User: The target is the large ribosomal subunit protein eL33 from Candidatus Parvarchaeota, possibly just one domain of it. The binder is a nanobody, and both chains are numbered sequentially.

Target sequence: MAKIVSYKRGRKTQKMNQAIASIEKVSNREEAGKYIGKRVEIAFSKTSIKGVVVKPHGNRGKVVIRFRRGLPGQAMNREIKLD

Starting nanobody: QVQLVESGGGLVQAGGSLRLSCAASGNLANLGIWGWYRQTPGSQRELVATILLRKGRPAGNTNYVDSVKGRFTISGDNAKNTVYLQMSSLKPEDTAVYYCNLFDLPEDYPDYYDYWGQGTQVTVSS

Predicted starting complex, target first:
Amino acid sequence: MAKIVSYKRGRKTQKMNQAIASIEKVSNREEAGKYIGKRVEIAFSKTSIKGVVVKPHGNRGKVVIRFRRGLPGQAMNREIKLD
Amino acid sequence: QVQLVESGGGLVQAGGSLRLSCAASGNLANLGIWGWYRQTPGSQRELVATILLRKGRPAGNTNYVDSVKGRFTISGDNAKNTVYLQMSSLKPEDTAVYYCNLFDLPEDYPDYYDYWGQGTQVTVSS
């Protein structure tokens, strides 16, 4: 199980299509690195947004996910399906 | 627009080796996540290995599915926009169509692109 814990904006585009996520039972950077390339999907009421894990974030098992589209403002703590 | 072309597949006896190549044409972003997937008829594609490549930096993280660890090695050559899968100690259960995948990750514009090759057949006879 993974959840959005914060948003991350691209430096030049102002789009909010990246997020930092926690992954259940993942607590260090080495384990987070095993998720690079994992496909993800976050569901909303009538739509979903696909993404991919691109790198570890920090040393406590978090990851950066890049999504195909900008995330809505109510994505915090929302569950992410890992493929 | 990017096209991926796999090569190196074929028929090999169990215990043998093959090296797959995947070359990209077109303009790639500085950062990419390359992957090899495989698929047998009636099953979903299975991720086999990934490698993170950034132009001007050493190859980044690699990951492997457990069934190929110690036998397969993914590597990349940024100068040639090419990744490889060195397959050793091949088993009949490695028989599949192998597909190259690229997540092309522009840094200045945070969209991404999900490219696939057409696949190359690997057949491992006993």
């Amino acid at each position: 199980m993974a959840k959005i814990v914060s948003y991350k904006r691209g430096r030049k585009t102002q789009k909010m299509n990246q997020a930092i996520a926690s992954i259940e039972k993942v607590s260090n950077r080495e384990e987070a690195g095993k998720y690079i390339g994992k496909r993800v999907e976050i569901a909303f009421s009538k739509t979903s947004i696909k993404g991919v894990v691109v790198k570890p974030h920090g040393n406590r098992g978090k990851v950066v996910i890049r999504f195909r589209r900008g995330l809505p403002g109510q994505a915090m703590n929302r569950e992410i399906k890992l493929d | 627009q990017v096209q991926l072309v796999e090569s190196g597949g074929g028929l090999v006896q169990a215990g043998g080796s093959l090296r797959l190549s995947c070359a990209a044409s077109g303009n790639l972003a500085n950062l990419g996540i390359w992957g090899w997937y495989r698929q047998t008829p009636g099953s979903q594609r299975e991720l086999v290995a990934t490698i993170l490549l950034r132009k001007g930096r050493p190859a980044g993280n690699t990951n492997y599915v457990d069934s190929v660890k110690g036998r397969f090695t993914i590597s990349g050559d940024n100068a040639k926009n090419t990744v490889y899968l060195q397959m050793s100690s091949l088993k009949p259960e490695d028989t599949a169509v192998y597909y190259c995948n690229l997540f092309d990750l522009p840094e200045d514009y945070p969209d991404y692109y999900d490219y696939w090759g057409q696949g190359t057949q690997v057949t491992v006879s006993s």

Advisor: Everything said here about structure or binding is the output of a prediction model; nobody has measured whether these designs bind.

User: Say we engineer D114L into CDR3 of the starting design. Gain, loss, or no real change in predicted binding?

Advisor: A large predicted loss, so the starting design remains the best so far. There, D114 forms a salt bridge with the target's R39. Leucine has no charge to offer that arginine, which probably accounts for much of the drop. The model finds no placement of the variant it trusts, so L114's own contacts can't be read.

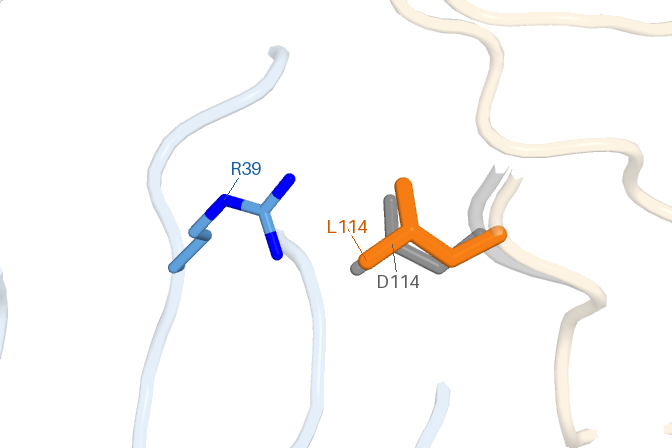
Close-up of D114L, laid onto the earlier design's pose: old side chain gray, new one orange, the target's R39 blue. The close-ups each come from a single predicted structure, whose polar contacts are dashed; the text goes by what most predictions agree on, which may be fewer bonds.

User: With D108Y, also in CDR3, is binding to the target tightened or loosened?

Advisor: Loosened, by the model's reckoning, and plainly so; the substitution is not kept. D108 has no steady contact with the target, and Y108 only grazes the target's K12. Elsewhere, the binder's N63 loses its hydrogen bond to the backbone of G33, and L105 no longer packs against V54. Swapping an acid for a neutral ring near a lysine may also cost some charge attraction, though that is an inference.

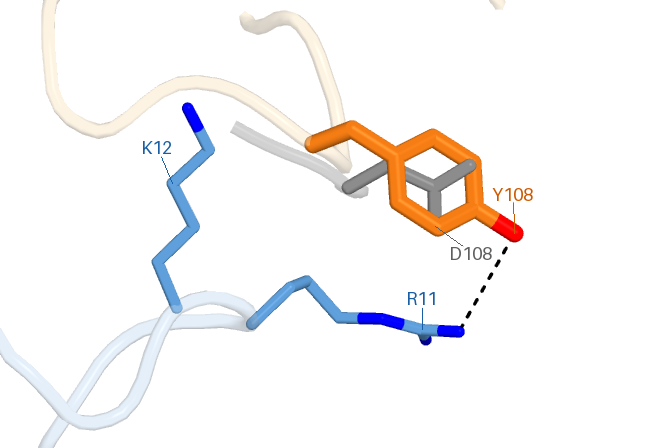
Close-up of D108Y with the target's R11 and K12.

User: Does D108K/P110G/Y112F bring about stronger binding than the best design so far?

Advisor: No, predicted binding weakens greatly, and the starting design still leads. Before the change, P110 packs against the target's N17, while Y112 covers a broad patch made of G51, V52, R66, F67 and R68. D108 has no steady contact. The variant has no reliable predicted pose, so its new contacts are unknown. K108 does bring positive charge towards a target rich in lysine and arginine, a likely handicap, but three substitutions arrive together and the loss can't be pinned on any one.

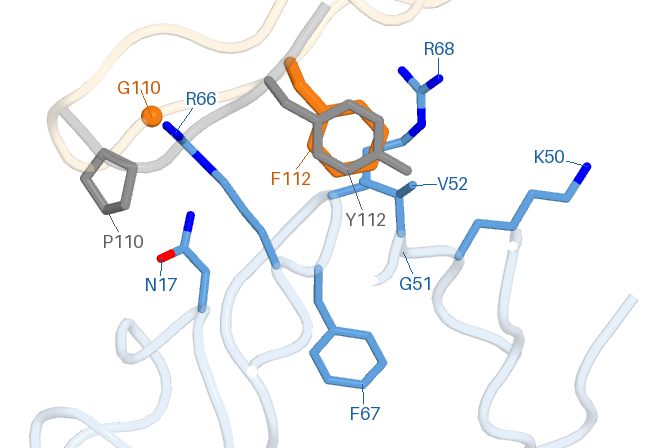
Close-up of P110G and Y112F with the target's N17, K50, G51, V52, R66, F67 and R68.

User: Judge the Y109F variant: does predicted binding to the target drop?

Advisor: Yes, it drops a long way, and Y109 stays. This is a single substitution that removes only a hydroxyl group. In the starting design Y109 makes no more than slight contact with the target's R66, so the contacts don't explain so large a fall. The polar hydroxyl may matter to the CDR3 loop itself, but the model offers no dependable pose in which to check.

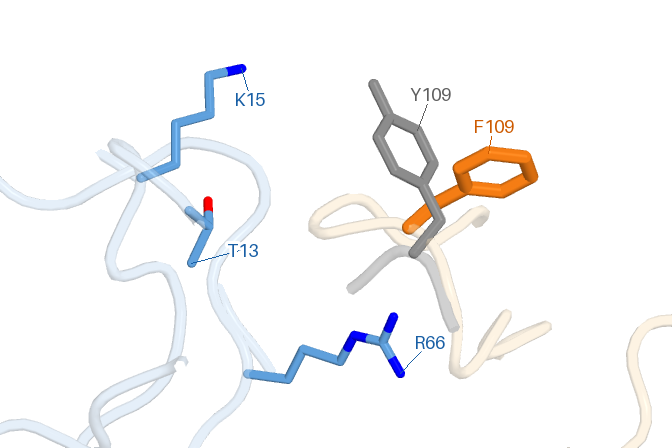
Close-up of Y109F with the target's T13, K15 and R66.

User: Briefly: G32H, in CDR1, and predicted binding?

Advisor: Impairs it, by a wide margin, so G32 is retained. G32 has no steady contact with the target, so no direct interaction is being given up. Histidine is much bulkier than glycine, and one possible reason is that it disturbs CDR1 around its neighbour I33, which does touch the target. With no trustworthy pose for the variant, that remains a guess.

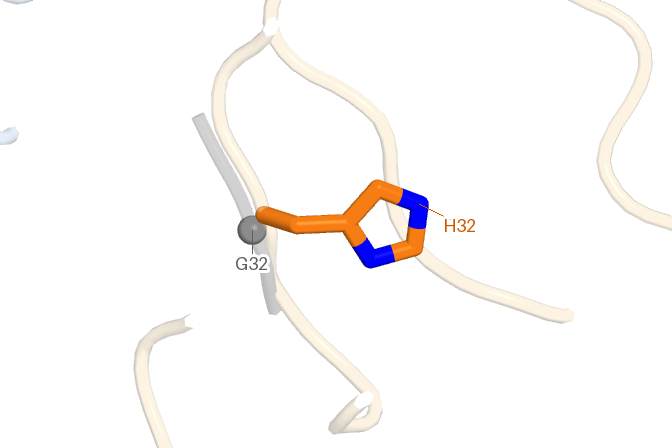
Close-up of G32H, where no target residue lies close enough to be drawn.

User: Say P110T goes into CDR3. Gain, loss, or no real change?

Advisor: Loss, and the model predicts a large one; the starting design is still the one to beat. P110 packs against the target's N17. Threonine is about as small but lacks proline's rigid ring, so a looser loop is a plausible cause. No confident placement emerges for T110, and whether it still reaches N17 is unclear.

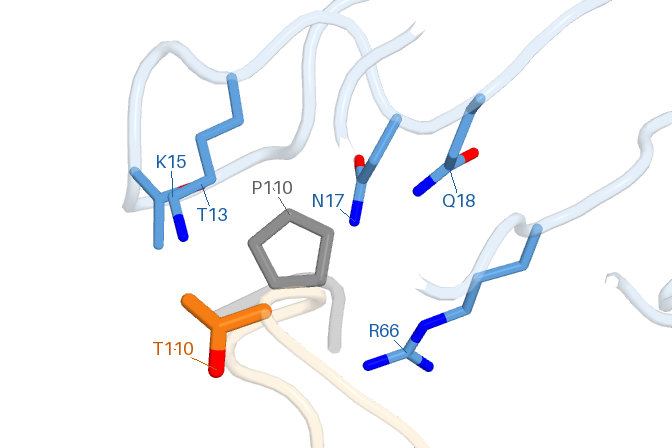
Close-up of P110T with the target's T13, K15, N17, Q18 and R66.

User: With D111G, the next CDR3 position along, is binding tightened or loosened?

Advisor: Tightened, according to the prediction, and this variant becomes the best design so far. D111 has two links to the target: a side-chain salt bridge with K15 and a backbone hydrogen bond to R66. Glycine gives up the first and keeps the second. The salt bridge therefore seems to contribute little overall, and a small, flexible residue may let the loop settle better while its backbone does the work.

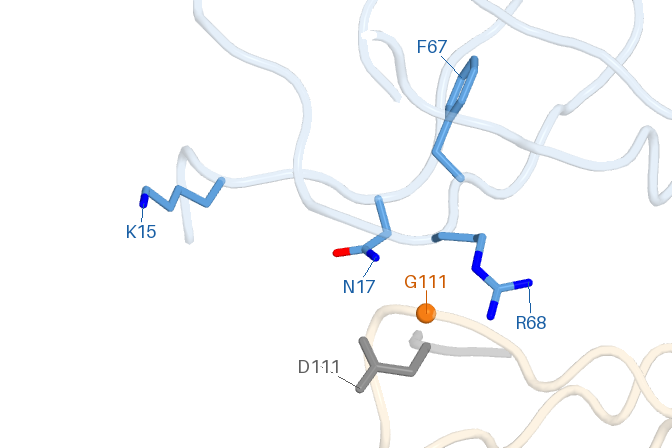
Close-up of D111G with the target's K15, N17, F67 and R68.

User: Does L105Y/Y109F/Y112V, built on that D111G design, bring about stronger binding?

Advisor: No, binding is predicted to be far weaker, and the D111G design stays in front. Y112 had packed on G51, V52, R66, F67 and R68 and hydrogen-bonded to the backbone of G51; V112 reaches only R68. Y105 keeps L105's packing on V54 and R66, and F109 gains packing on K12 while its backbone still bonds to R66. The binder's F103 and W116 both come away from R39. Valine is too small to replace tyrosine's broad coverage, a likely contributor, but the three effects aren't separated.

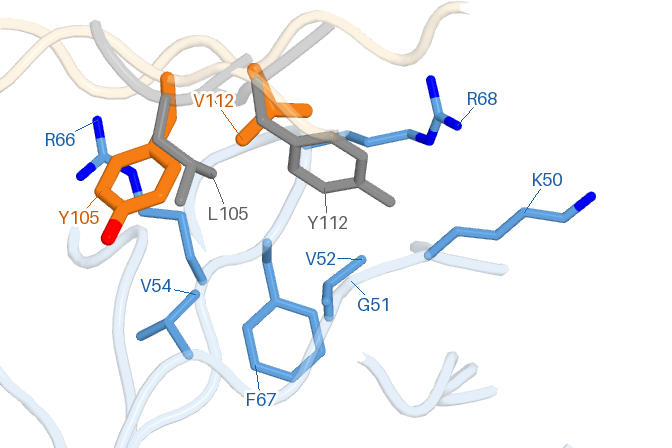
Close-up of L105Y and Y112V with the target's K50, G51, V52, V54, R66, F67 and R68.

User: Judge the P110G/G111D/Y112H variant: does predicted binding drop?

Advisor: Yes, steeply, and none of the three is carried forward. The substitutions replace P110, which packs on N17; G111, whose backbone bonds to R66; and Y112, with its wide contact around G51 to V52 and R66 to R68. Histidine is smaller than tyrosine and may cover that patch less well. The model can't place this variant with confidence, so the share owed to each change is unknown, including the return of aspartate at 111.

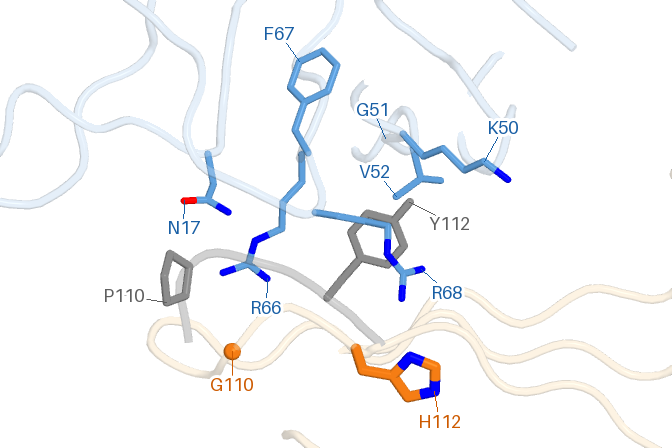
Close-up of P110G and Y112H, laid onto the earlier design's pose, with the target's N17, K50, G51, V52, R66, F67 and R68.

User: Briefly: N101Q/Y112G/D114N, all in CDR3, and predicted binding?

Advisor: Impairs it severely; the D111G design holds its place. In that design N101 hydrogen-bonds to the target's R39, D114 makes a salt bridge with the same arginine, and Y112 spreads over the neighbouring surface. N114 has lost the negative charge and G112 has no side chain to pack, so weaker contact would be expected at both. The variant's pose is too uncertain to confirm this or to divide the blame.

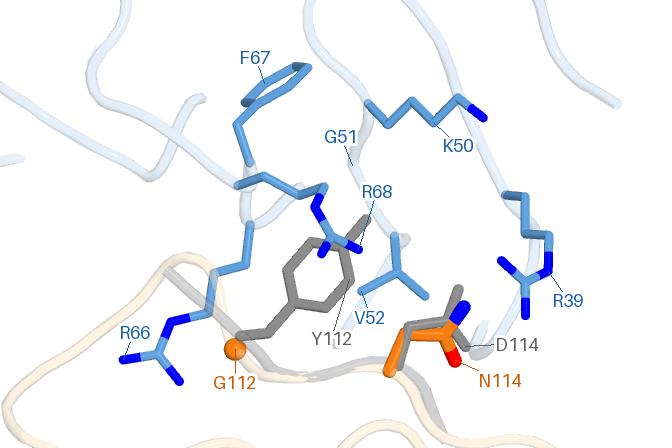
Close-up of Y112G and D114N, laid onto the earlier design's pose, with the target's R39, K50, G51, V52, R66, F67 and R68.

User: Say we engineer A29S/L52R/L105F into the best design so far, changing CDR1, CDR2 and CDR3 at once. Gain, loss, or no real change?

Advisor: Gain, the model predicts, and this variant becomes the new best. L52 had no steady contact, whereas R52 packs on the target's I36 and hydrogen-bonds to the backbone of V54. L105 packed on V54 and R66; F105 keeps both and adds V52, as a larger aromatic side chain plausibly would. S29, like A29, has no steady contact. I33 gives up its packing on G37. The new contacts at 52 and 105 fit the gain, but the three substitutions were never tested apart.

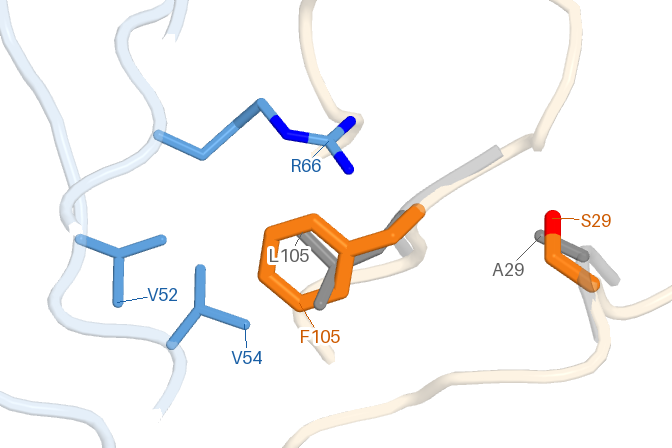
Close-up of A29S and L105F with the target's V52, V54 and R66.

User: With R52M/P110D/G111Y, is binding to the target tightened or loosened?

Advisor: Loosened, by a large predicted margin, so R52, P110 and G111 all stay. M52 cannot replace the arginine's hydrogen bond and only brushes I36 and V54. Y111 loses the backbone bond to R66. D110 looks busy by contrast: it keeps its backbone bond to N17, packs on G10 and T13, and bonds to the backbone of R11, K12 and T13. Those additions evidently don't make up for what goes missing, though the variant can't say which loss matters most.

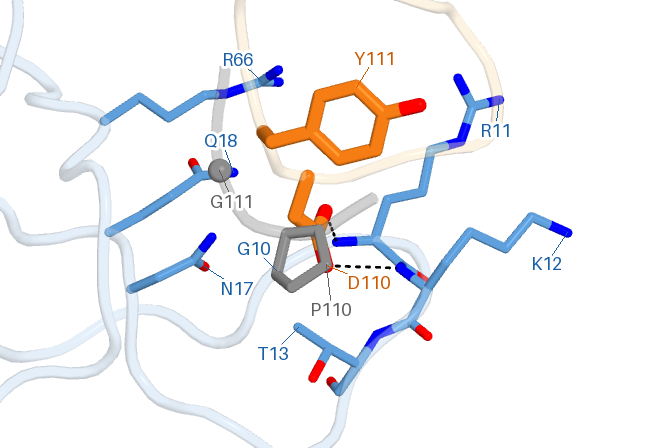
Close-up of P110D and G111Y with the target's G10, R11, K12, T13, N17, Q18 and R66.

User: Does P106G, in CDR3, bring about stronger binding than the best design so far?

Advisor: No, predicted binding falls sharply and P106 is kept. P106 itself has only light contact with the target's R66, and G106 actually gains a backbone hydrogen bond there, while E107 newly packs on R11. The damage appears elsewhere: R52 loses its bond to the backbone of V54, F105 leaves V52, and P110 leaves N17. Glycine is far more flexible than proline, so a less well-held loop is a reasonable inference.

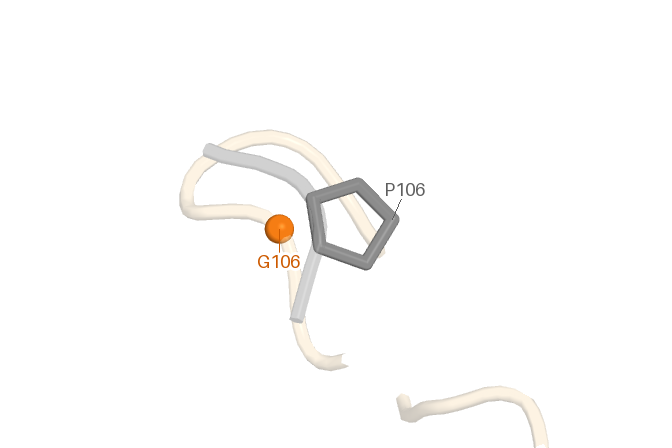
Close-up of P106G, where no target residue lies close enough to be drawn.

User: Judge the I33F/F103L/F105I variant: does predicted binding drop?

Advisor: Yes, very markedly, and the best design so far is unchanged. All three positions are greasy contacts: I33 packs on I36 and V54, F103 on R39 and V52, and F105 on V52, V54 and R66. The replacements are also greasy, so hydrophobicity alone evidently isn't enough; size and shape probably count. No reliable pose is available, and the three changes can't be told apart.

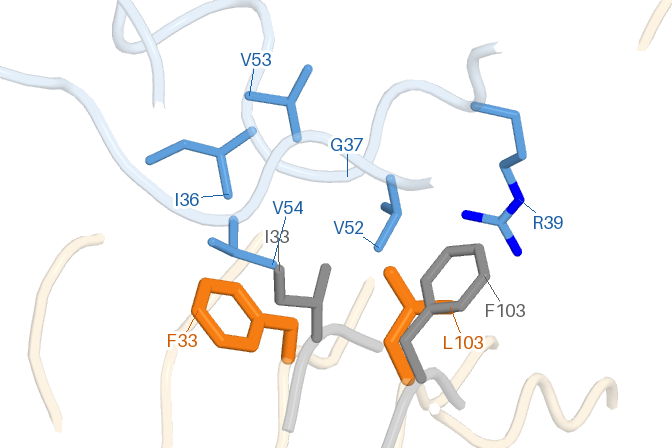
Close-up of I33F and F103L with the target's I36, G37, R39, V52, V53 and V54.

User: Briefly: N101Y and predicted binding?

Advisor: Impairs it, heavily, so N101 remains. Y101 still hydrogen-bonds to the target's R39, as N101 does, and even adds packing on that arginine. The listed contacts therefore don't explain the result. Tyrosine is much larger than asparagine, and crowding is possible, but nothing in the predicted contacts demonstrates it.

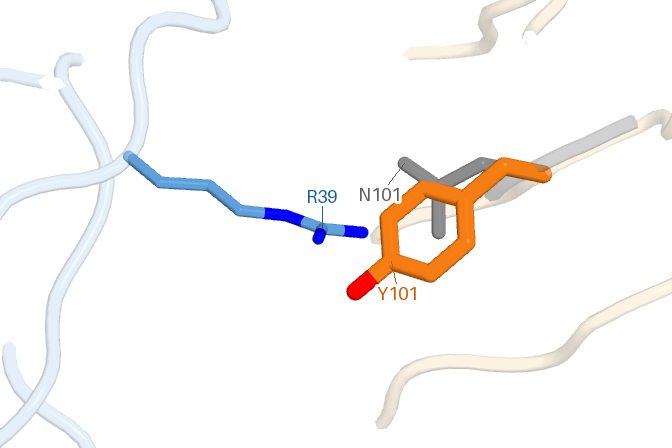
Close-up of N101Y with the target's R39.

User: Say I33P/P106L/G111E goes into the best design so far. Gain, loss, or no real change?

Advisor: Loss, predicted to be large, and nothing is carried forward. P33 keeps I36 and picks up G37 but drops V54. L106 touches R66 as lightly as P106 did, and E111 loses the backbone hydrogen bond to R66. Around them, R52 loses its bond to the backbone of V54 and F103 shifts from R39 to V54. T50 gains packing on G37, and N63's bond moves from the backbone of G33 to that of K34. Proline's rigidity may suit CDR1 poorly, but the combination leaves each contribution open.

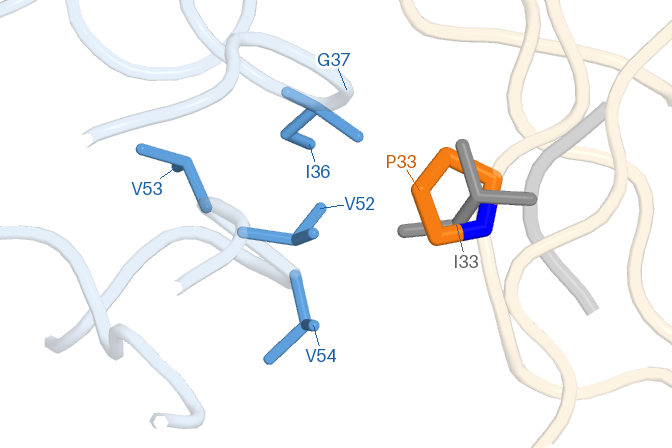
Close-up of I33P with the target's I36, G37, V52, V53 and V54.

User: With I33L alone, is binding tightened or loosened?

Advisor: Loosened, in the model's view: a plain loss, and I33 stays. Leucine is the same size as isoleucine but differently branched, and L33 packs on I36 without reaching V54. The surroundings rearrange too. T50 trades a hydrogen bond to the backbone of I36 for packing on it, and both R52 and N61 stop packing there. Y37 gains a bond to the backbone of G37, and N63 packs on G33. The shape of the side chain seems to matter here.

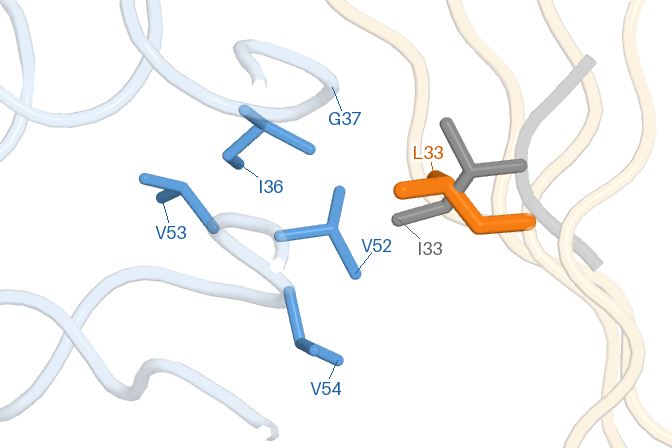
Close-up of I33L with the target's I36, G37, V52, V53 and V54.

User: Does N101S bring about stronger binding than the best design so far?

Advisor: No, binding is predicted to be much weaker, and N101 is kept. S101 still hydrogen-bonds to the target's R39. The one listed loss is N61's packing on I36, which seems too little to explain the size of the fall. Serine is shorter than asparagine and may hold the arginine less well, but that is only a possibility.

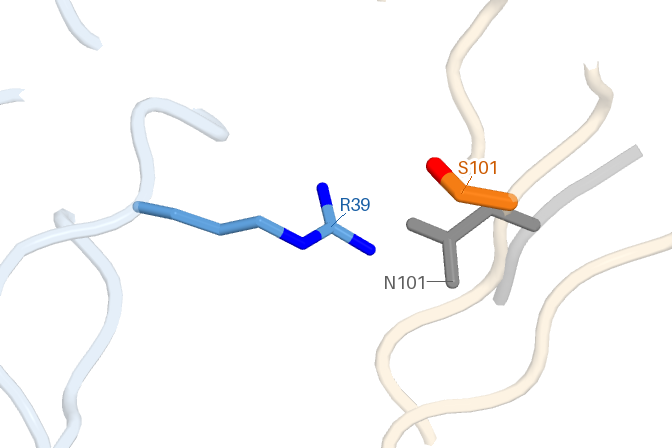
Close-up of N101S with the target's R39.

User: Judge the R54E variant, in CDR2: does predicted binding drop?

Advisor: No, it holds about steady, and the substitution isn't adopted. Neither R54 nor E54 has a steady contact with the target. Even a full reversal of charge makes no real difference, which suggests the side chain sits too far from the target to matter much.

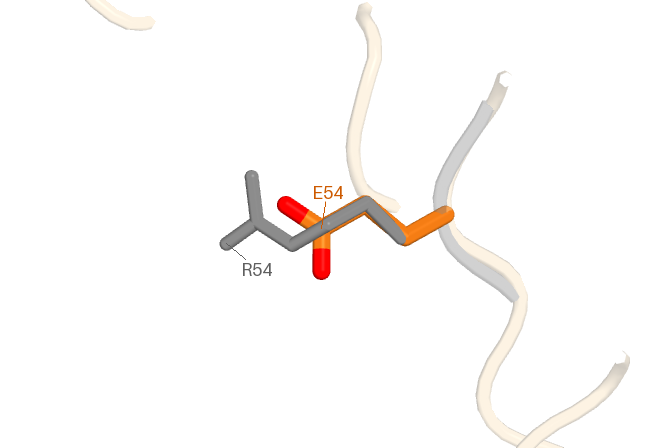
Close-up of R54E, where no target residue lies close enough to be drawn.

User: Which design finishes as the overall best?

Advisor: The one carrying D111G and A29S/L52R/L105F, predicted to bind far better than the starting nanobody.

Final nanobody: QVQLVESGGGLVQAGGSLRLSCAASGNLSNLGIWGWYRQTPGSQRELVATIRLRKGRPAGNTNYVDSVKGRFTISGDNAKNTVYLQMSSLKPEDTAVYYCNLFDFPEDYPGYYDYWGQGTQVTVSS

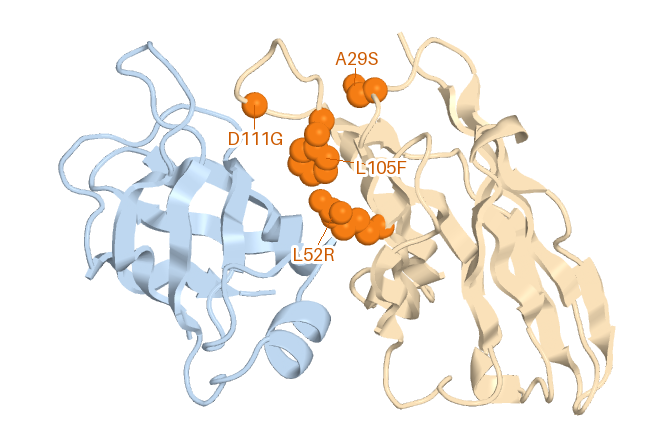
The whole final complex, with the target pale blue, the binder pale orange, and the side chains that differ from the start shown as orange spheres.

User: So what does this target want from a binder?

Advisor: The predictions favor an acid facing the target's R39. D114 fills that role, and losing its charge in D114L alone is costly. N101 bonds to the same arginine, and both single replacements, larger and smaller, fare much worse, so asparagine is best left there.

Around the target's I36, V52 and V54, they favor well-shaped greasy side chains: I33, where even leucine is worse, with F103 and F105. Phenylalanine at 105 and arginine at 52, which can bond to the backbone of V54, arrived together in a gain, so their separate worth is unproven. Y112 spans G51 to V52 and R66 to R68. Every replacement tried there went with a large loss, but always alongside other changes, so keeping a broad aromatic is the cautious choice.

The rest of CDR3 seems to need the right shape more than extra contacts. The predictions favor proline at 106 and 110, tyrosine at 109, and glycine at 111, where the backbone meets R66. D108 is better left as an acid, and G32 in CDR1 is better left small. Position 54 looks free to vary.

What to avoid is trading these features for new contacts. Variants that gained a touch on the target's G10 to T13 stretch, through Y108, F109, D110 or E107, were all predicted to bind worse, though other changes often came with them. A longer list of contacts is not, by itself, a sign of a better design.